The target is an MGMT family protein.

Target sequence: MSDFAGRVYDLLLKVPEGKVTTYKVLAEMLGTKAYRAVGQVLKRNPDAPKVPCHRVVNSDGRLGGFMGERDGEAIEKKINLLRKEGVVVKDGQVMRFEKLLWKGEEKE

Starting antibody Fv, with its heavy chain (HC) and light chain (LC) each numbered sequentially: VH: QVQLQQSGPELEKPGASVKISCKASGYTFTNSVMNWVKQSHGKSLEWIGLIYVGNGFTSYNQKFRGKATLTVDKSSSTAYMDLLSLTSEDSAVYFCARSEIGSDLKEYWGSGTPVTVSS VL: DIELTQSPAIMSASPGEKVTMTCSASSSVIIVHWYQQKSGTSPKRWIYDTSNLDSGVPGRFSGSGSGNSYSLTISSVEAEDDATYYCQQVLYEPITFGSGTKVEIK

Modelled complex:
Amino acid sequence: MSDFAGRVYDLLLKVPEGKVTTYKVLAEMLGTKAYRAVGQVLKRNPDAPKVPCHRVVNSDGRLGGFMGERDGEAIEKKINLLRKEGVVVKDGQVMRFEKLLWKGEEKE
Amino acid sequence: QVQLQQSGPELEKPGASVKISCKASGYTFTNSVMNWVKQSHGKSLEWIGLIYVGNGFTSYNQKFRGKATLTVDKSSSTAYMDLLSLTSEDSAVYFCARSEIGSDLKEYWGSGTPVTVSS
Amino acid sequence: DIELTQSPAIMSASPGEKVTMTCSASSSVIIVHWYQQKSGTSPKRWIYDTSNLDSGVPGRFSGSGSGNSYSLTISSVEAEDDATYYCQQVLYEPITFGSGTKVEIK
Repeated sequence: MSDFAGRVYDLLLKVPEGKVTTYKVLAEMLGTKAYRAVGQVLKRNPDAPKVPCHRVVNSDGRLGGFMGERDGEAIEKKINLLRKEGVVVKDGQVMRFEKLLWKGEEKE
Repeated sequence: QVQLQQSGPELEKPGASVKISCKASGYTFTNSVMNWVKQSHGKSLEWIGLIYVGNGFTSYNQKFRGKATLTVDKSSSTAYMDLLSLTSEDSAVYFCARSEIGSDLKEYWGSGTPVTVSS
Repeated sequence: DIELTQSPAIMSASPGEKVTMTCSASSSVIIVHWYQQKSGTSPKRWIYDTSNLDSGVPGRFSGSGSGNSYSLTISSVEAEDDATYYCQQVLYEPITFGSGTKVEIK
């Protein structure tokens, strides 16, 4: 998979369960700061949650949208997916964000 | 201060192999992408491939599959590129370039390793 | 592979002149980076994501473009701008560089 969307999904598949990453990390792993372009690719994810776009949050640890939506039902689904993986979200903020942030390291 | 120190010039015969090193200092090595680039004399830059230092995943330009192999040694903060079955077409300067993940796309280049394959 | 064709291949300019070079992609690439390479040295990223100057790059440089047409402009060239400039696309594999524009300052 050599197109832009495929490269984003391939990176996303490497994010371990119980970790989160950011639009910034994914973009910079691809050599760009085009965070909005990454966000558009995530909106079109054809295989959530197998391709785990729910693990992508803003660089400050706040939740972003999920599957193109920012409203309560979509956000609640994202929170529930994260909670099943042991990631706690309080008031839209990933708790212990800096500890849970994945930047391309192997699972320990 | 981030520095990338590359191994010195190589003079080899056709059919030989060479291993080029690129040692990183001054930063955490694991949060980076290491790219490798070839520049033949008087020509443009060719991307060989990259390695995600933190997980060891590689991506190669199809042109260089079977020619180049990228590896990292985290304990020595060193990235390596092996070039196999050298021909005169492999004569070039080879650069490593490091991009830091999560640091606003800061990028550092090594000074280059000249490789000359005699006929 | 996405081919990046730069024009002109070589140009001369006198100090104070405005110069513009172009980078044409064989298909849409979203963004390009620009590199400056002086003779005998490694490339240095000069402009990233089409229009953002890297740290330490003089304000006389600018970049623009979208889709498959991009440009780098130097509003008033100086002697230190004598170099070869390469565009690069990074979002599609293989990552590719342009053919280069060599700028010679009189």

Every structure and binding outcome here is a prediction, with no experimental measurement behind it.

Which is predicted to bind more tightly, the HC D104P mutant or the starting design?

Result: The starting design, by a wide margin, so it remains our working design. HC D104, in CDR-H3, forms salt bridges with target K24 and K33, and its backbone hydrogen bonds to target E28. The mutant cannot be placed reliably on the target. Proline has neither a negative charge nor a backbone NH, and either absence could explain the drop.

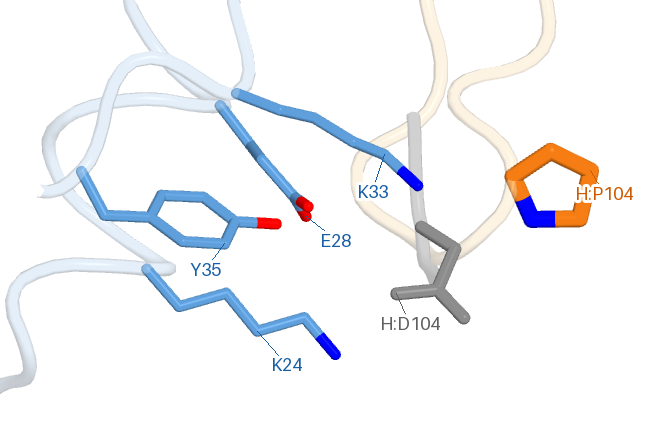
HC D104P near target K24, E28 and K33, with the old side chain gray, the new one orange and target residues blue. Throughout, dashed lines are the polar contacts of just the one model drawn; the text follows the consensus of the predictions, so the two can differ.

Is the pair HC N55Y and HC D104W expected to raise affinity, lower it or leave it alone?

Result: Predicted affinity falls sharply. In CDR-H2, HC Y55 keeps the backbone-to-backbone hydrogen bond with target G104 and trades asparagine's side-chain bond for packing against target K14, E105 and E106. HC W104 gives up the salt bridges and only grazes target K33, while neighboring HC L105 loses its bond to target E28. The lost aspartate is the likelier culprit, though the mutations came together.

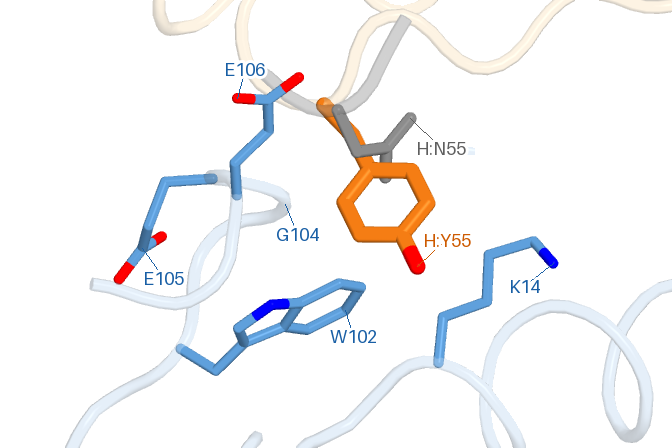
HC N55Y among target K14, W102, G104, E105 and E106.

Would HC N31D, HC F57V and HC S103L make a better binder?

Result: Probably not; the prediction is far worse. In the working design, HC N31 rests against target K103, HC F57 lies against target K14, and the HC S103 backbone bonds to target E28. No convincing complex emerges for the mutant, so the blame cannot be divided.

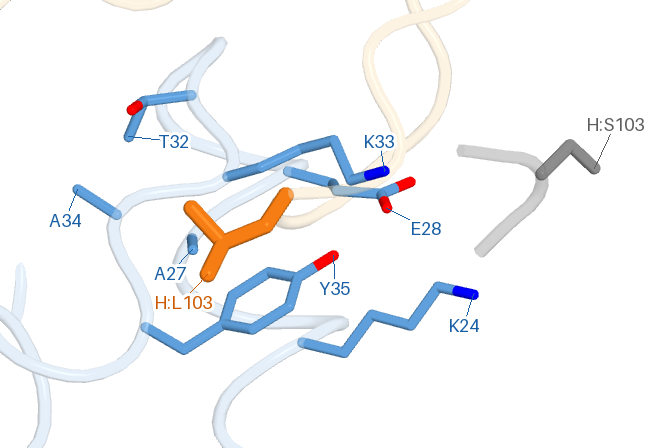
HC S103L overlaid on the working design's pose, near target K24, E28 and K33.

How does LC V90H compare with the working design in predicted affinity?

Result: It falls far short. This CDR-L3 position keeps its backbone bond to target R7, and histidine adds packing and a hydrogen bond at target G31. Elsewhere, however, HC D104 and HC L105 lose their backbone bonds to target E28, and LC Y92 leaves target F4. Replacing a compact, nonpolar side chain may shift how both chains sit, costing more than the new contacts bring.

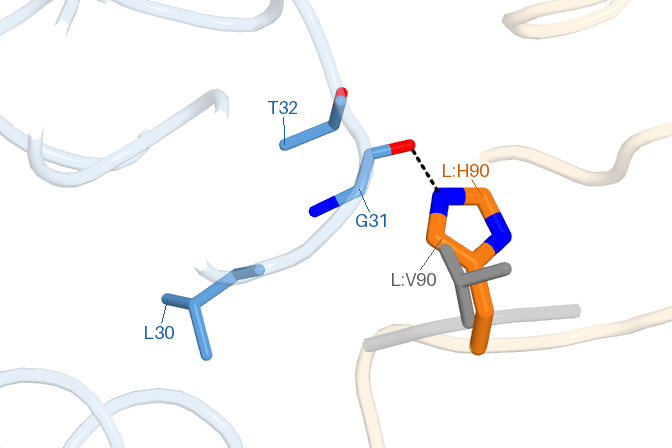
LC V90H beside target L30, G31 and T32.

Which should hold the target more tightly, the working design or a mutant with HC N31E and HC F57N?

Result: The working design is predicted to bind much more tightly. The mutations replace the residues lying against target K103 and K14, and the binding arrangement becomes uncertain. Glutamate near a lysine sounds attractive, but lysine also has a long hydrocarbon stem, which asparagine may cover less well than phenylalanine. Neither mutation is isolated here.

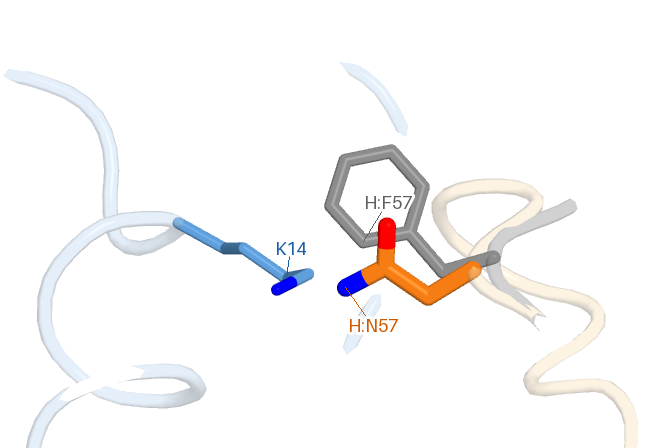
HC F57N and target K14, with the mutant superimposed on the working design's pose.

Do HC N31Y and LC L91I together count as affinity-enhancing, affinity-reducing or neutral?

Result: Affinity-enhancing, in the prediction, and both enter the working design. In CDR-H1, HC Y31 keeps the contact with target K103 and also reaches target E105. In CDR-L3, LC I91 still meets target F4 and bonds through its backbone to target R7, but no longer packs against target T32. LC I30 and LC Y92 also lose contact with target F4. Tyrosine's broader surface may outweigh these losses, although either mutation could be responsible.

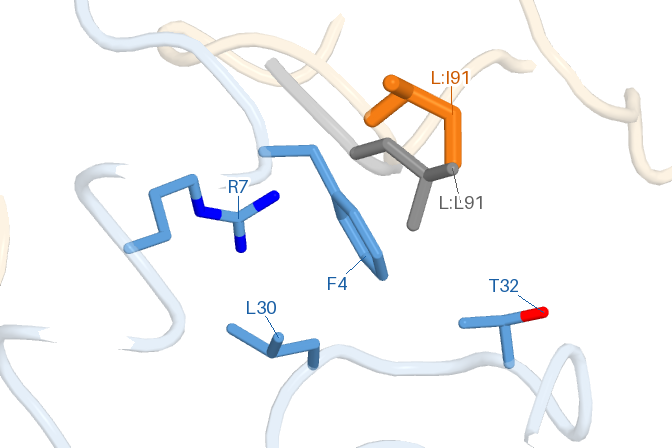
LC L91I with target F4, R7, L30 and T32.

Would the binder benefit from HC I101K with LC H33V?

Result: Probably not; modelled binding is much poorer. HC I101, in CDR-H3, sits on the hydrophobic pair of target V25 and M29, while LC H33, in CDR-L1, hydrogen bonds to the backbone of target G31. The mutant has no dependable structure to inspect, but chemistry suggests two problems: lysine brings charge to a greasy patch, and valine's side chain cannot hydrogen bond.

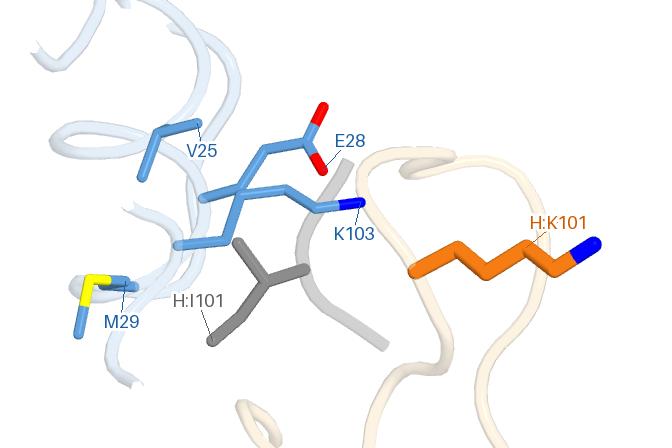
HC I101K laid over the working design's pose, beside target V25, E28 and M29.

Where does LC Y92N stand against the working design in computed affinity?

Result: It comes out ahead and is carried forward. The CDR-L3 tyrosine lay against target M1 and D3. Asparagine keeps the D3 contact and adds a hydrogen bond to the backbone of target F4. Nearby, LC I30 regains target F4 and LC E93 settles against target S2. A smaller polar residue may let the loop fit the target's N-terminus more closely.

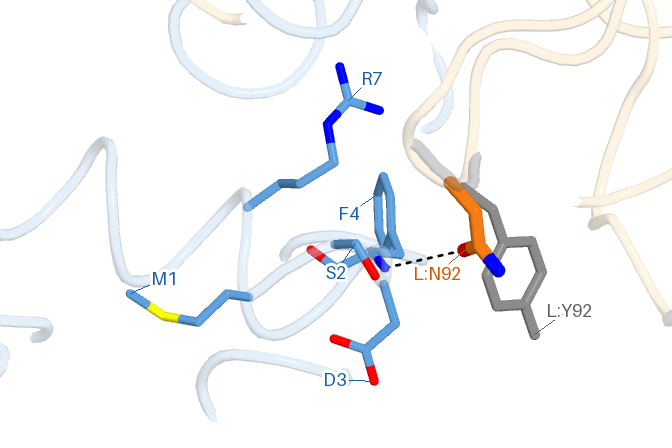
LC Y92N next to target M1, S2, D3 and F4.

Between HC F57D and the working design, which is the tighter predicted binder?

Result: The working design, by a long way. Aspartate might seem a natural partner for target K14, yet the mutant finds no well-defined position on the target. This single mutation suggests that removing the ring from that lysine, with nothing else to cover it, is costly, and that an opposite charge is no substitute.

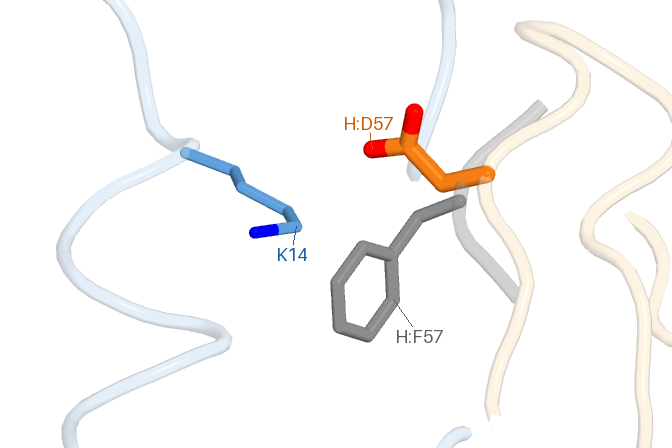
HC F57D beside target K14, shown in the working design's pose.

Should LC D49T with LC V90T strengthen binding, weaken it or make no difference?

Result: Predicted binding weakens greatly. LC D49, in CDR-L2, hydrogen bonds to target T32 and the backbone of target K33, while the LC V90 backbone bonds to target R7. Threonine may fail to reproduce aspartate's bonds, and it makes LC position 90 more polar. The mutant complex is too uncertain to tell which matters.

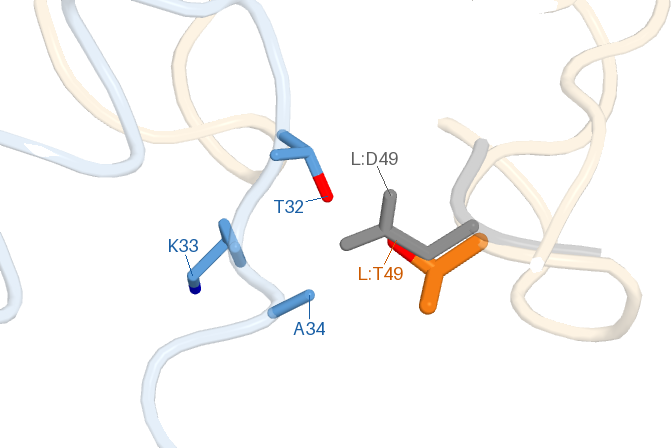
LC D49T overlaid on the working design's pose, with target T32, K33 and A34.

Would combining HC N55Y, HC F57G and LC I31L improve the binder?

Result: Probably, yes; predicted binding improves, and all three join the working design. HC Y55 loses asparagine's side-chain bond but keeps the backbone bond to target G104, and it packs against target K14, W102 and G104. HC G57 makes no lasting contact. In CDR-L1, LC L31 brushes target T32, as isoleucine did, and now also target A34.

Plausibly, the new tyrosine takes over covering target K14, making the phenylalanine dispensable, though no mutation can be credited alone. HC N55Y also appeared in the much poorer mutant with HC D104W, which adds to the suspicion on that tryptophan.

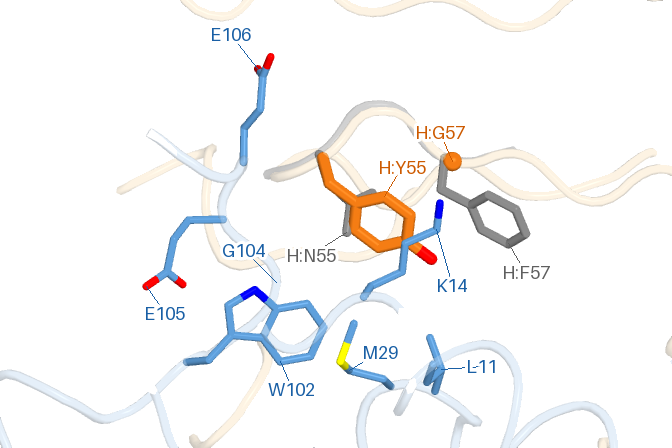
HC N55Y and HC F57G with target K14, W102 and G104.

How does a mutant carrying LC Y48F and LC D49I measure up in predicted affinity?

Result: It lands far below the working design. The framework residue LC Y48 leans on target K33, and LC D49 hydrogen bonds to target T32 and the K33 backbone. No reliable complex is obtained. Since phenylalanine preserves the ring while isoleucine removes the side-chain hydrogen bonds, LC D49I is the more plausible cause.

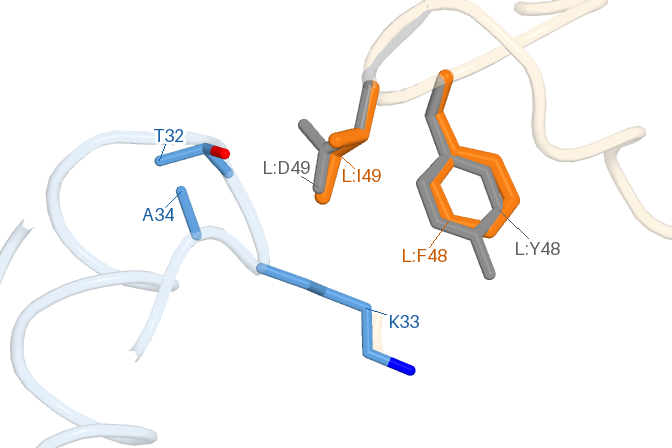
LC Y48F and LC D49I placed in the working design's pose, near target T32, K33 and A34.

Is the combination of HC G54N, HC D104Q and LC Y48E favorable, unfavorable or neutral for binding?

Result: It is predicted to be strongly unfavorable. HC G54, in CDR-H2, pairs backbone to backbone with target E106, perhaps helped by glycine's flexibility. The other mutations remove the charge that engages target K24 and K33 and the ring that rests on K33. Any of these could hurt, and the mutant's placement is too doubtful to separate them.

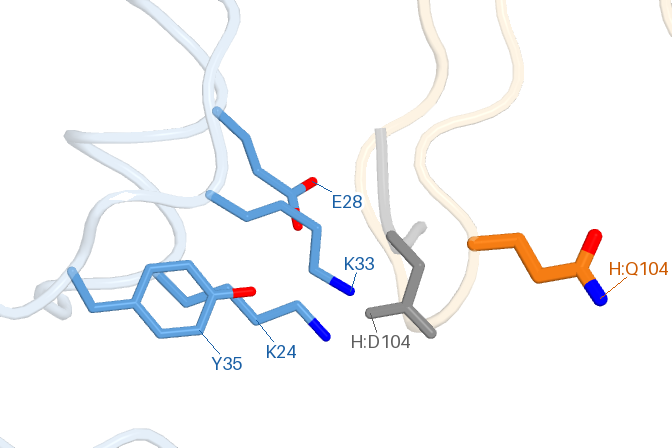
HC D104Q superimposed on the working design's pose, with target K24, E28 and K33.

Would LC N92T make the binder better?

Result: Probably not; predicted binding looks unchanged, and asparagine stays. Threonine loses the hydrogen bond to target F4 and only skims target S2, D3 and R7, while HC V33 gains contact with target M29 and LC I30 with target F4. The earlier gain at this position may therefore owe more to shedding tyrosine's bulk than to a particular hydrogen bond.

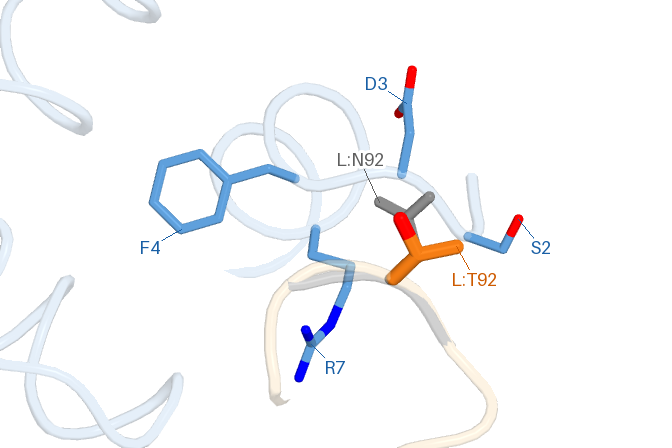
LC N92T alongside target S2, D3, F4 and R7.

How does HC I101R with LC I91L compare with the working design in modelled affinity?

Result: It trails badly. HC I101 lies against target V25, M29 and K103, and LC I91 against target F4. The mutant yields no trustworthy binding geometry. LC I91L merely restores the starting residue, so suspicion falls on arginine, which, like lysine earlier, brings a positive charge to a hydrophobic patch beside a target lysine.

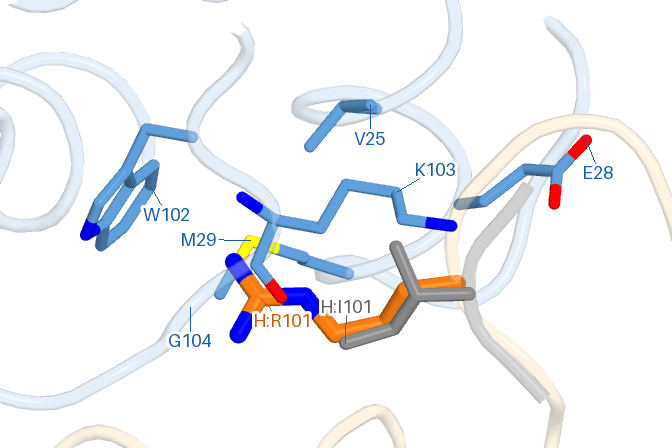
HC I101R laid over the working design's pose, near target V25, M29 and K103.

Which is expected to bind more tightly, HC Y52M or the working design?

Result: Neither; they look equivalent, and tyrosine is kept. In CDR-H2, HC Y52 contacts target L11 and M29 and hydrogen bonds to the M29 backbone. Methionine retains only the packing against target M29, where HC V33 now joins it. Hydrophobic coverage seems to matter more here than the hydrogen bond.

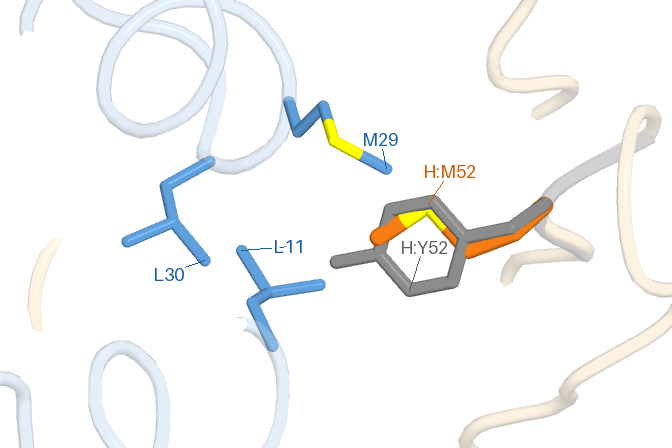
HC Y52M facing target L11, M29 and L30.

Do HC Y52T and HC G54K enhance affinity, reduce it or leave it as it is?

Result: They reduce predicted affinity severely. Threonine may be too short to cover target M29 as tyrosine and methionine do, and lysine may disturb the turn where glycine's backbone meets target E106. Both ideas are tentative, since the mutations are paired and the bound structure is unresolved.

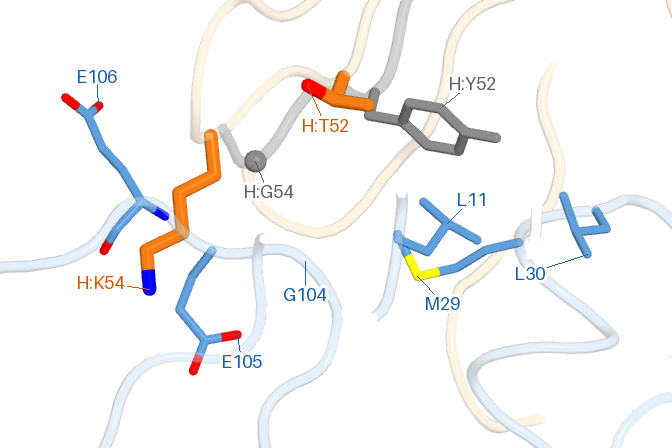
HC Y52T and HC G54K in the working design's pose, with target L11, M29 and E106.

Would HC T30V give a better binder?

Result: Probably not; the prediction is about the same, so threonine remains. Either side chain at this CDR-H1 position makes only glancing contact with target E105. HC V33 picks up target M29, with no evident benefit. A swap between similarly sized residues at the rim appears to matter little.

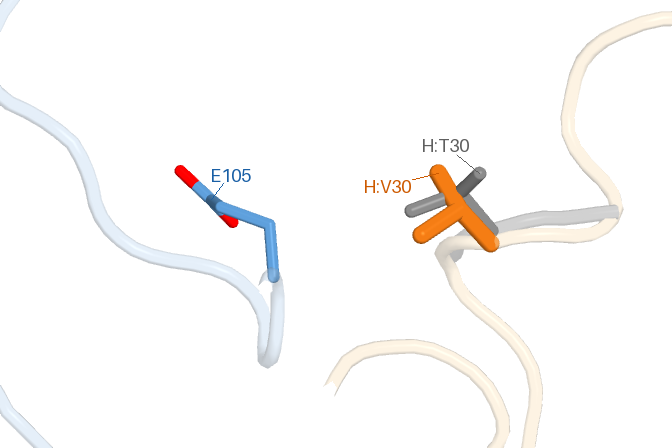
HC T30V beside target E105.

The best design overall carries HC N31Y, N55Y and F57G together with LC I31L, L91I and Y92N. It is predicted to bind far better than the starting design, and its interface is modelled with confidence.

Final sequence: VH: QVQLQQSGPELEKPGASVKISCKASGYTFTYSVMNWVKQSHGKSLEWIGLIYVGYGGTSYNQKFRGKATLTVDKSSSTAYMDLLSLTSEDSAVYFCARSEIGSDLKEYWGSGTPVTVSS VL: DIELTQSPAIMSASPGEKVTMTCSASSSVILVHWYQQKSGTSPKRWIYDTSNLDSGVPGRFSGSGSGNSYSLTISSVEAEDDATYYCQQVINEPITFGSGTKVEIK

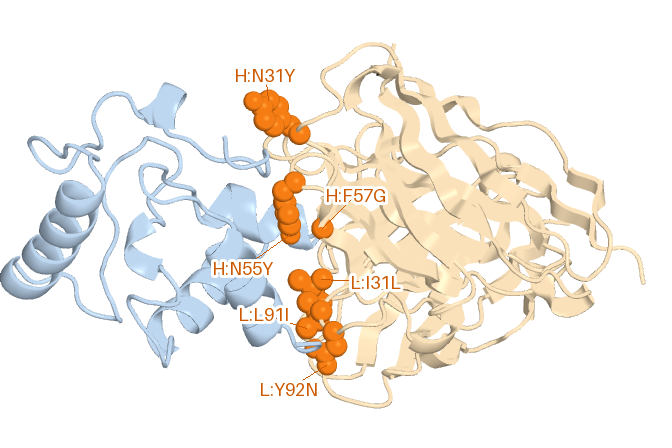
The whole final complex, with the target pale blue, the binder pale orange and side chains that differ from the start as orange spheres.

So what does this target want from a binder? The predictions favor a CDR-H3 whose backbone, from HC G102 to L105, hydrogen bonds to target E28, with an aspartate at HC 104 for target K24 and K33 and a hydrophobic residue at HC 101 for target V25 and M29. Around that core, they favor tyrosine or methionine at HC 52, glycine at HC 54 and an aromatic ring against target K14, supplied from HC 55 or 57. Tyrosines at HC 31 and 55 cover the target's C-terminal stretch in the best design, though each arrived with other mutations.

On the light chain, the favored design keeps LC H33, Y48 and D49 against target G31 to K33. Its CDR-L3 meets the target's N-terminal end with valine at LC 90, isoleucine at LC 91, a small polar residue at LC 92 and a salt bridge from LC E93 to target R7.

The predictions argue against replacing HC D104, putting histidine at LC 90 or leaving target K14 uncovered. With less certainty, because the mutations came in pairs, they also discourage a positive charge at HC 101 and the loss of LC D49.